Q: The target is PTS sugar transporter subunit IIA from Globicatella, or possibly one domain of it.

Target sequence: MIGIVVTGHGEFADGIYKSFEMIAGHADNVSIVRFEDGMDLNEFHHKLNEVFTKYSNQYKGVLVLTDLLGGTPFNTSMVISQEFERVRVLTGTNLSMMIEGQLLSKVEDNVDKLANQIVEVGRLAVSFPEIIFDTDEEKVEEGI

Starting minibinder: QRLRLRFPSKAQGFAFVRLLFRIFLYQTIREGKDTSNVEEEFLEAFGFKFYEHDDDDSDELDVEYSTDHLKV

A model of the two together, with the target as the first chain:
Amino acid sequence: MIGIVVTGHGEFADGIYKSFEMIAGHADNVSIVRFEDGMDLNEFHHKLNEVFTKYSNQYKGVLVLTDLLGGTPFNTSMVISQEFERVRVLTGTNLSMMIEGQLLSKVEDNVDKLANQIVEVGRLAVSFPEIIFDTDEEKVEEGI
Amino acid sequence: QRLRLRFPSKAQGFAFVRLLFRIFLYQTIREGKDTSNVEEEFLEAFGFKFYEHDDDDSDELDVEYSTDHLKV
């Protein structure tokens, strides 16, 4: 089992988790860490280090989901992760990554394999699908 | 009611179907229902149809499905 940490600006982590929870219910292997406006960087670093330490002792690895590439949650997580053998940091987190990431985290022990799978999930979830109408309008006319 | 979506790539279209299955599975578990036939039930509920484009350079995929079972 892999532990999941979600961290981002303001209520990003809360919003991701609450949206996930609405769909999937409570998850015991997930922690959120807020980066709040005006937060002391040493305090934020300490909070992340505490959860990475706890989850590294409890799980086979730790997957960290961050909101913004190069933002404080990402940079701080990457710096701290160097002190751990099995902490991996992702960025650009969307709801699909959280949903599939939590499901797979329960049955996957290889954090590198999980990280690569969830990056691909996130990339494939971003799209602009087009609605196609040509067949449905004809059937509606016949369905009287 | 049915919806037909055109995805820019087959990979995105199949990722959409996979995500829908994950959501359906979570809802089945949360409702305390038996999961032994969950894949068959999923496919029956959504009634997927796939339309590929035979043009040389197209990787597009159309996914048509029933919206009657979307709960969230």

A: All structures and binding outcomes here are computed predictions, and none is measured.

Q: The first design combines R6H and I23F. The binder's strand residue Arg6 pairs its backbone with target Glu130 and lies against Ile132, while its helical Ile23 meets the target's own Ile23. What happens?

A: This is expected to be a much weaker binder, and no reliable bound arrangement emerges. Phenylalanine may be too bulky here, but either replacement could be responsible. The start remains the running best.

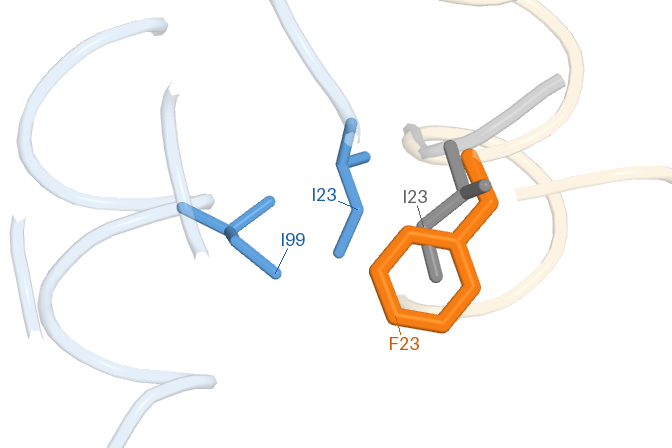
I23F is overlaid on the starting pose near target Ile23 and Ile99, with the old side chain gray, the new one orange and target residues blue. Throughout, dashed lines are the polar contacts of just the one model drawn; some don't hold up in repeat predictions, and the text doesn't count them.

Q: What about R22V? The binder's helical Arg22 rests against target Glu100 and Leu103, forming a salt bridge with the glutamate.

A: A much stronger binder is expected, and it becomes the running best. Val22 gives up the bridge but keeps Leu103, while binder Leu19 gains contact with Glu100 and binder Leu25 with Leu103. A compact nonpolar side chain probably lets the helix settle more snugly.

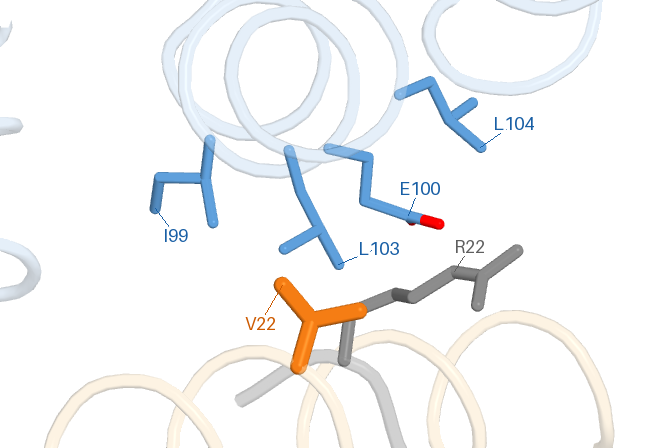
R22V is shown with target Ile99, Glu100, Leu103 and Leu104.

Q: And R6H with R18K? Binder Arg6 lies along target Glu130 and Ile132, and Arg18, on the helix, forms a salt bridge with target Glu100.

A: The pair is expected to make a weaker binder, so it is dropped. His6 keeps the backbone pairing and packing, and Lys18 keeps the bridge, leaving the decline unexplained.

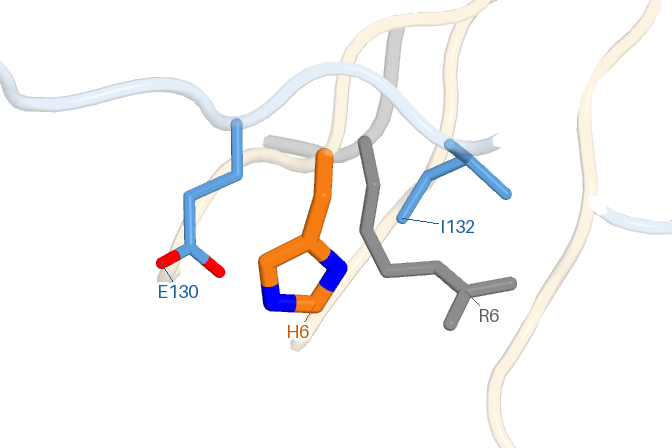
R6H appears beside target Glu130 and Ile132.

Q: How do R4L and P8E fare? The binder's Arg4 packs against target Ile132 and pairs backbones with it, while its loop residue Pro8 grazes Ser127 and Phe128.

A: Predicted binding is about the same, and neither is kept. Leu4 preserves both interactions, and Glu8 has no lasting target contact. Backbone hydrogen bonds need no particular side chain, which may explain the tolerance at position 4.

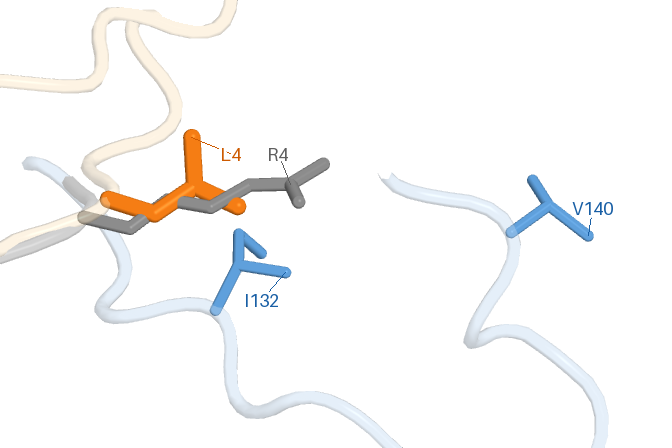
R4L is drawn with target Ile132 and Val140.

Q: What does D54N do? Asp54 sits in a binder loop with no persistent target contact.

A: The design is expected to bind about as well as the running best, which stays. Asn54 makes no regular contact either, so the lost charge apparently matters little.

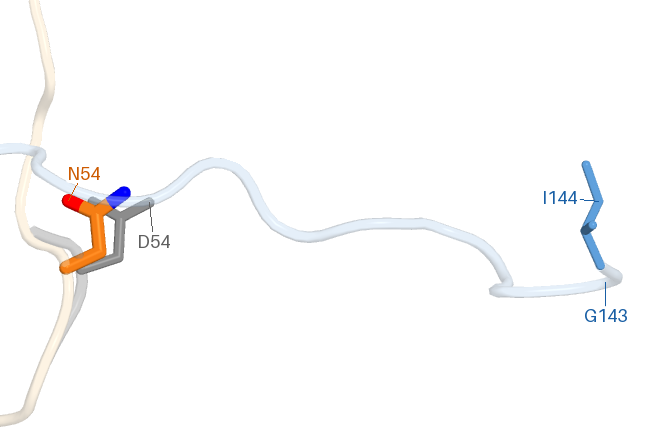
D54N is shown with target Gly143 and Ile144.

Q: Next come P8K, Y26F and E60A. On the binder, Pro8 brushes target Ser127 and Phe128, and loop residue Glu60 has no steady partner. Helical Tyr26 touches target Ala24 and Leu103 and hydrogen-bonds to Gln102 and the Leu103 backbone.

A: Together they are expected to give a stronger binder, the new running best. Phe26 loses the hydrogen bonds but nestles among target Phe20, Ala24, Ile99 and Leu103. Lys8 and Ala60 have no steady partners, and contacts from binder Gln12 to Leu124 and binder Leu19 to Glu100 fade. A plain aromatic ring plausibly suits this greasy patch, though its contribution is not isolated.

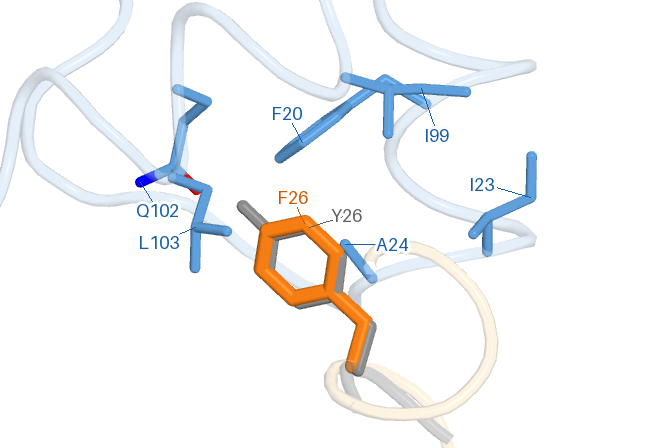
Y26F is surrounded by target Phe20, Ile23, Ala24, Ile99, Gln102 and Leu103.

Q: What about R4Q and L25I? Binder Arg4 pairs with and leans on target Ile132, and Leu25, on the helix, touches target Leu103.

A: No real change in binding is expected, and both are left behind. Gln4 and Ile25 maintain those contacts, and binder Val22 also reaches Ile99. The strand again seems tolerant at position 4, and isoleucine offers much the same nonpolar surface as leucine.

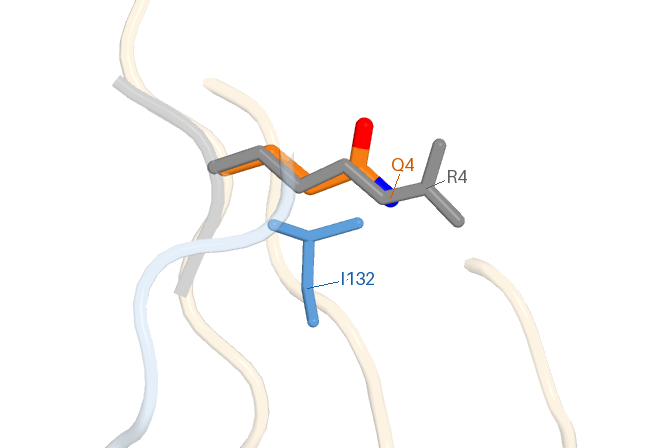
R4Q is shown beside target Ile132.

Q: And V22Y? In the running best, binder Val22 sits against target Glu100 and Leu103.

A: Tyrosine is expected to make a weaker binder, so valine stays. Tyr22 touches the same residues, but binder Leu25 loses Leu103 and binder Gln12 loses its hydrogen bond to the target's Val126 backbone. As with arginine, a large side chain here may hold the helix away.

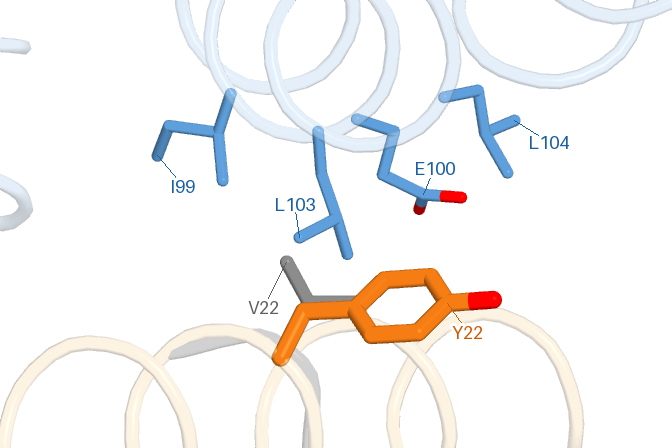
V22Y appears with target Ile99, Glu100, Leu103 and Leu104.

Q: What happens with R18T? Binder Arg18 both packs against target Glu100 and forms a salt bridge with it.

A: Expected binding holds level, and the running best is unchanged. Thr18 only skims Glu100, while binder Leu19 regains contact with it. The bridge seems dispensable, perhaps because water competes for the charges or the leucine compensates.

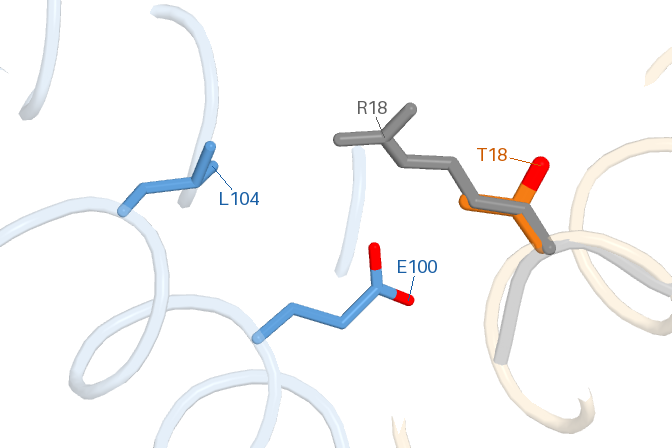
R18T is drawn with target Glu100 and Leu104.

Q: How about R18E, I23T and R30K? Along the binder's helix, Arg18 bridges to target Glu100, Ile23 meets target Ile23, and Arg30 hydrogen-bonds to the target's Met22 backbone while covering Ala24 and Gly25.

A: This design is expected to be a weaker binder and is set aside. Glu18 puts a negative charge beside Glu100, Thr23 hardly reaches its partner, and Lys30 keeps the hydrogen bond without the packing. Binder Leu19 does gain Glu100, but repulsion or the reduced packing could outweigh that.

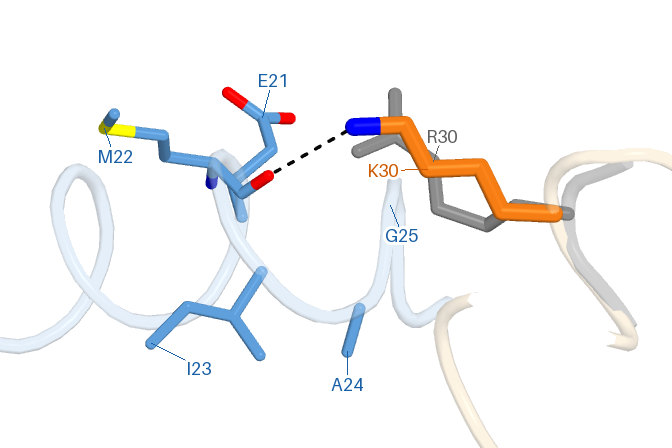
R30K is shown with target Glu21, Met22, Ile23, Ala24 and Gly25.

Q: And R18K alone, replacing the binder arginine that packs and pairs charges with target Glu100?

A: It is expected to be neither a stronger nor a weaker binder, so arginine stays. Lys18 retains the bridge, and binder Leu19 picks up Glu100. This points toward R6H as the problem in their earlier pairing, although the running best has changed since then.

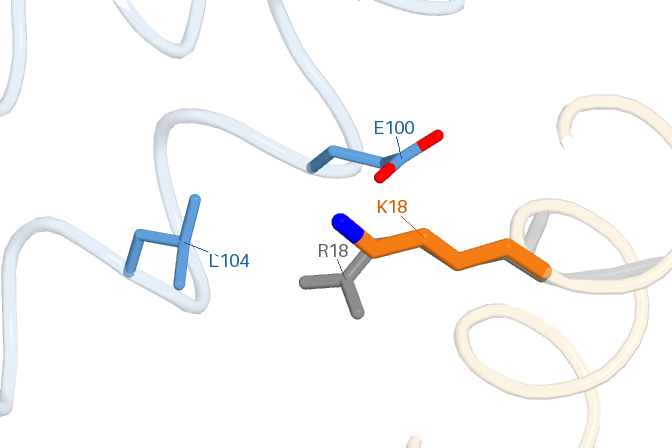
R18K appears beside target Glu100 and Leu104.

Q: What of F7H and T67P? The binder's strand residue Phe7 rests on target Pro129, while its loop residue Thr67 has no consistent target contact.

A: The result is expected to be a stronger binder and becomes the running best. His7 only grazes Pro129 and Pro67 has no stable partner, but binder Gln12 regains Leu124 and binder Leu19 regains Glu100. The benefit may be an indirect adjustment of fit, and neither replacement can take sole credit.

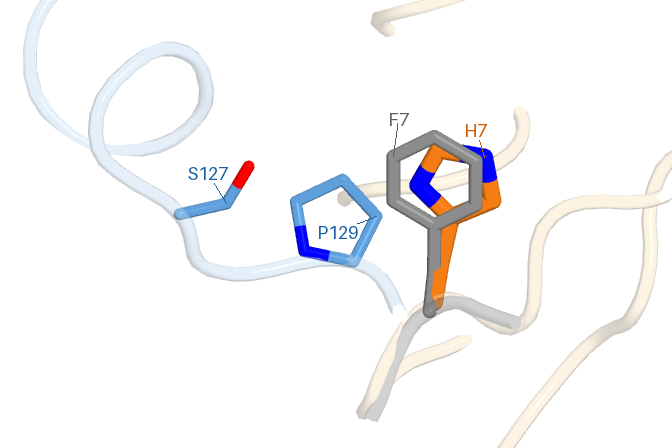
F7H is drawn with target Ser127 and Pro129.

Q: What does R30F do? Binder Arg30 lies over target Ala24 and Gly25 and hydrogen-bonds to the Met22 backbone.

A: A far weaker binder is expected, with no dependable placement on the target, so arginine stays. Phenylalanine cannot donate a side-chain hydrogen bond, and its rigid ring probably fits poorly where the target helix ends.

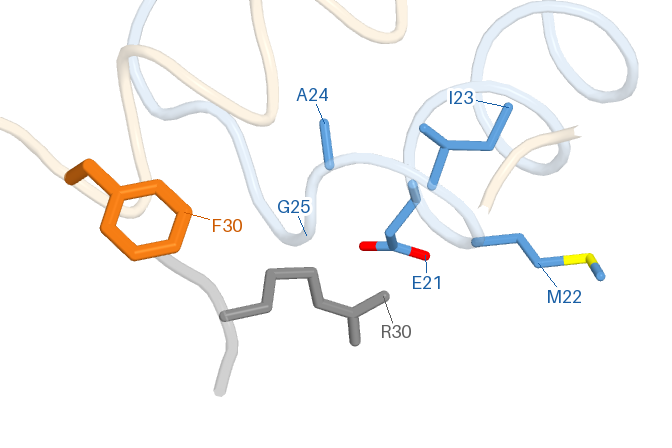
R30F is overlaid on the earlier pose beside target Glu21, Met22, Ile23, Ala24 and Gly25.

Q: Consider L19K, F26T and Q27R, all on the binder's helix. Leu19 touches target Ser96, Ile99 and Glu100, Phe26 touches Ala24, Ile99 and Leu103, and Gln27 hydrogen-bonds to the target's Ile23 backbone.

A: The combination is expected to be a much weaker binder and is discarded. Lys19 shifts to target Ala125 and the Val121 backbone, and Thr26 retains only Ala24. Arg27 keeps the hydrogen bond and adds packing on target Ile23, whose backbone also bonds to binder Arg30. However, binder Gln12, Val22 and Ile23 all lose packing. Removing two large nonpolar side chains probably undermines the core of the interface.

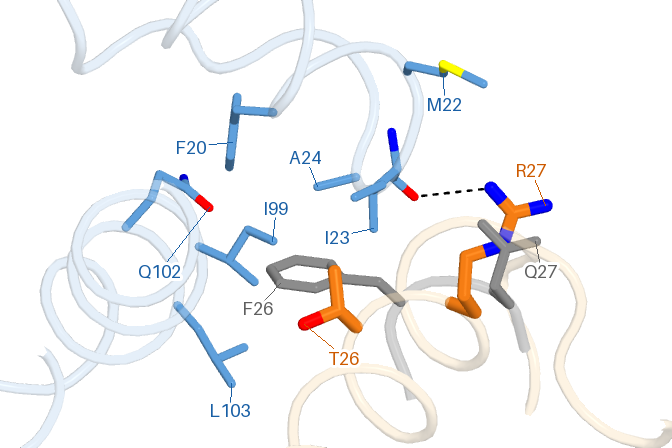
F26T and Q27R are shown with target Phe20, Met22, Ile23, Ala24, Ile99, Gln102 and Leu103.

Q: How do L25Q and V72L fare? Binder Leu25 lies against target Leu103, and the binder's C-terminal Val72 against target Ile23.

A: They are expected to yield a weaker binder, so neither is kept. Gln25 scarcely reaches Leu103, and Leu72 merely brushes target Met22. Binder Leu19 loses Glu100, and binder Gln27 loses its hydrogen bond. Thinner nonpolar contact at either site could be the cause.

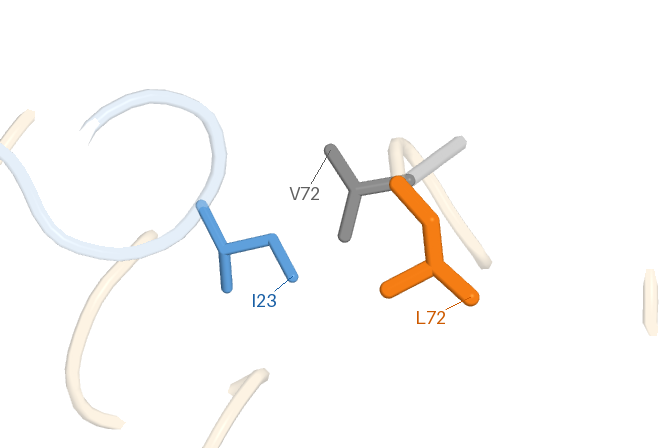
V72L appears beside target Ile23.

Q: And Q12L with I23R? On the binder's helix, Gln12 touches target Leu124, and Ile23 touches target Ile23.

A: This is expected to be a far weaker binder, and the running best stands. Leu12 keeps Leu124 and adds Ser127, but Arg23 makes little contact with its partner. Binder Leu19 loses Ile99, and binder Gln27 loses its hydrogen bond. A long, charged residue at a nonpolar site is the likelier cause, though Q12L may contribute.

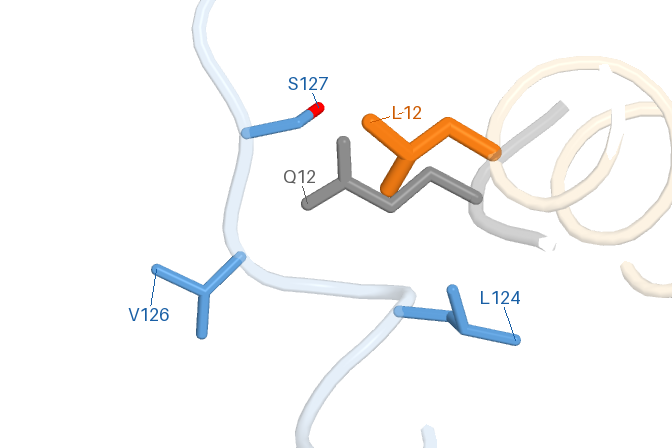
Q12L is drawn with target Leu124, Val126 and Ser127.

Q: Which design is best overall?

A: The one carrying F7H, P8K, R22V, Y26F, E60A and T67P. It is expected to be a much stronger binder than the start, and its interface is predicted with confidence.

Final sequence: QRLRLRHKSKAQGFAFVRLLFVIFLFQTIREGKDTSNVEEEFLEAFGFKFYEHDDDDSDALDVEYSPDHLKV

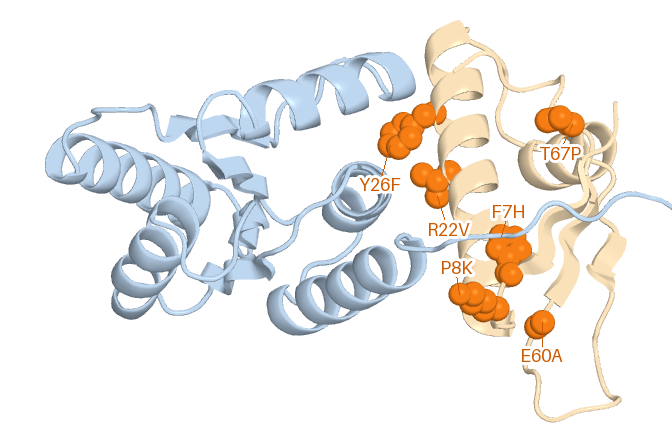
The final complex shows the target in pale blue and the binder in pale orange, with side chains that differ from the start as orange spheres.

Q: What does this target want from a binder?

A: The predictions favor a helix with a close-fitting nonpolar face against target Ile23, Ala24, Ile99 and Leu103. Compact valine at binder position 22 has the clearest support, outperforming arginine and tyrosine. Leu19, Ile23, Phe26 and leucine or isoleucine at 25 complete that face, though their evidence comes from combined replacements. Around it, binder Gln12 and Ala15 meet target Leu124, Val72 meets target Ile23, and Gln27 and Arg30 hydrogen-bond to the target backbone.

The binder's strand pairs through positions 4 and 6 with target Ile132 and Glu130, while Leu5 covers Ile131. Position 4 tolerates leucine or glutamine, but arginine looks safer than histidine at 6. Salt bridges to target Glu100 appear optional.

The predictions argue against bulk at binder position 22 and phenylalanine at 30. More tentatively, they discourage a negative charge at 18, phenylalanine at 23, and polar or charged residues at 19, 23, 25 and 26.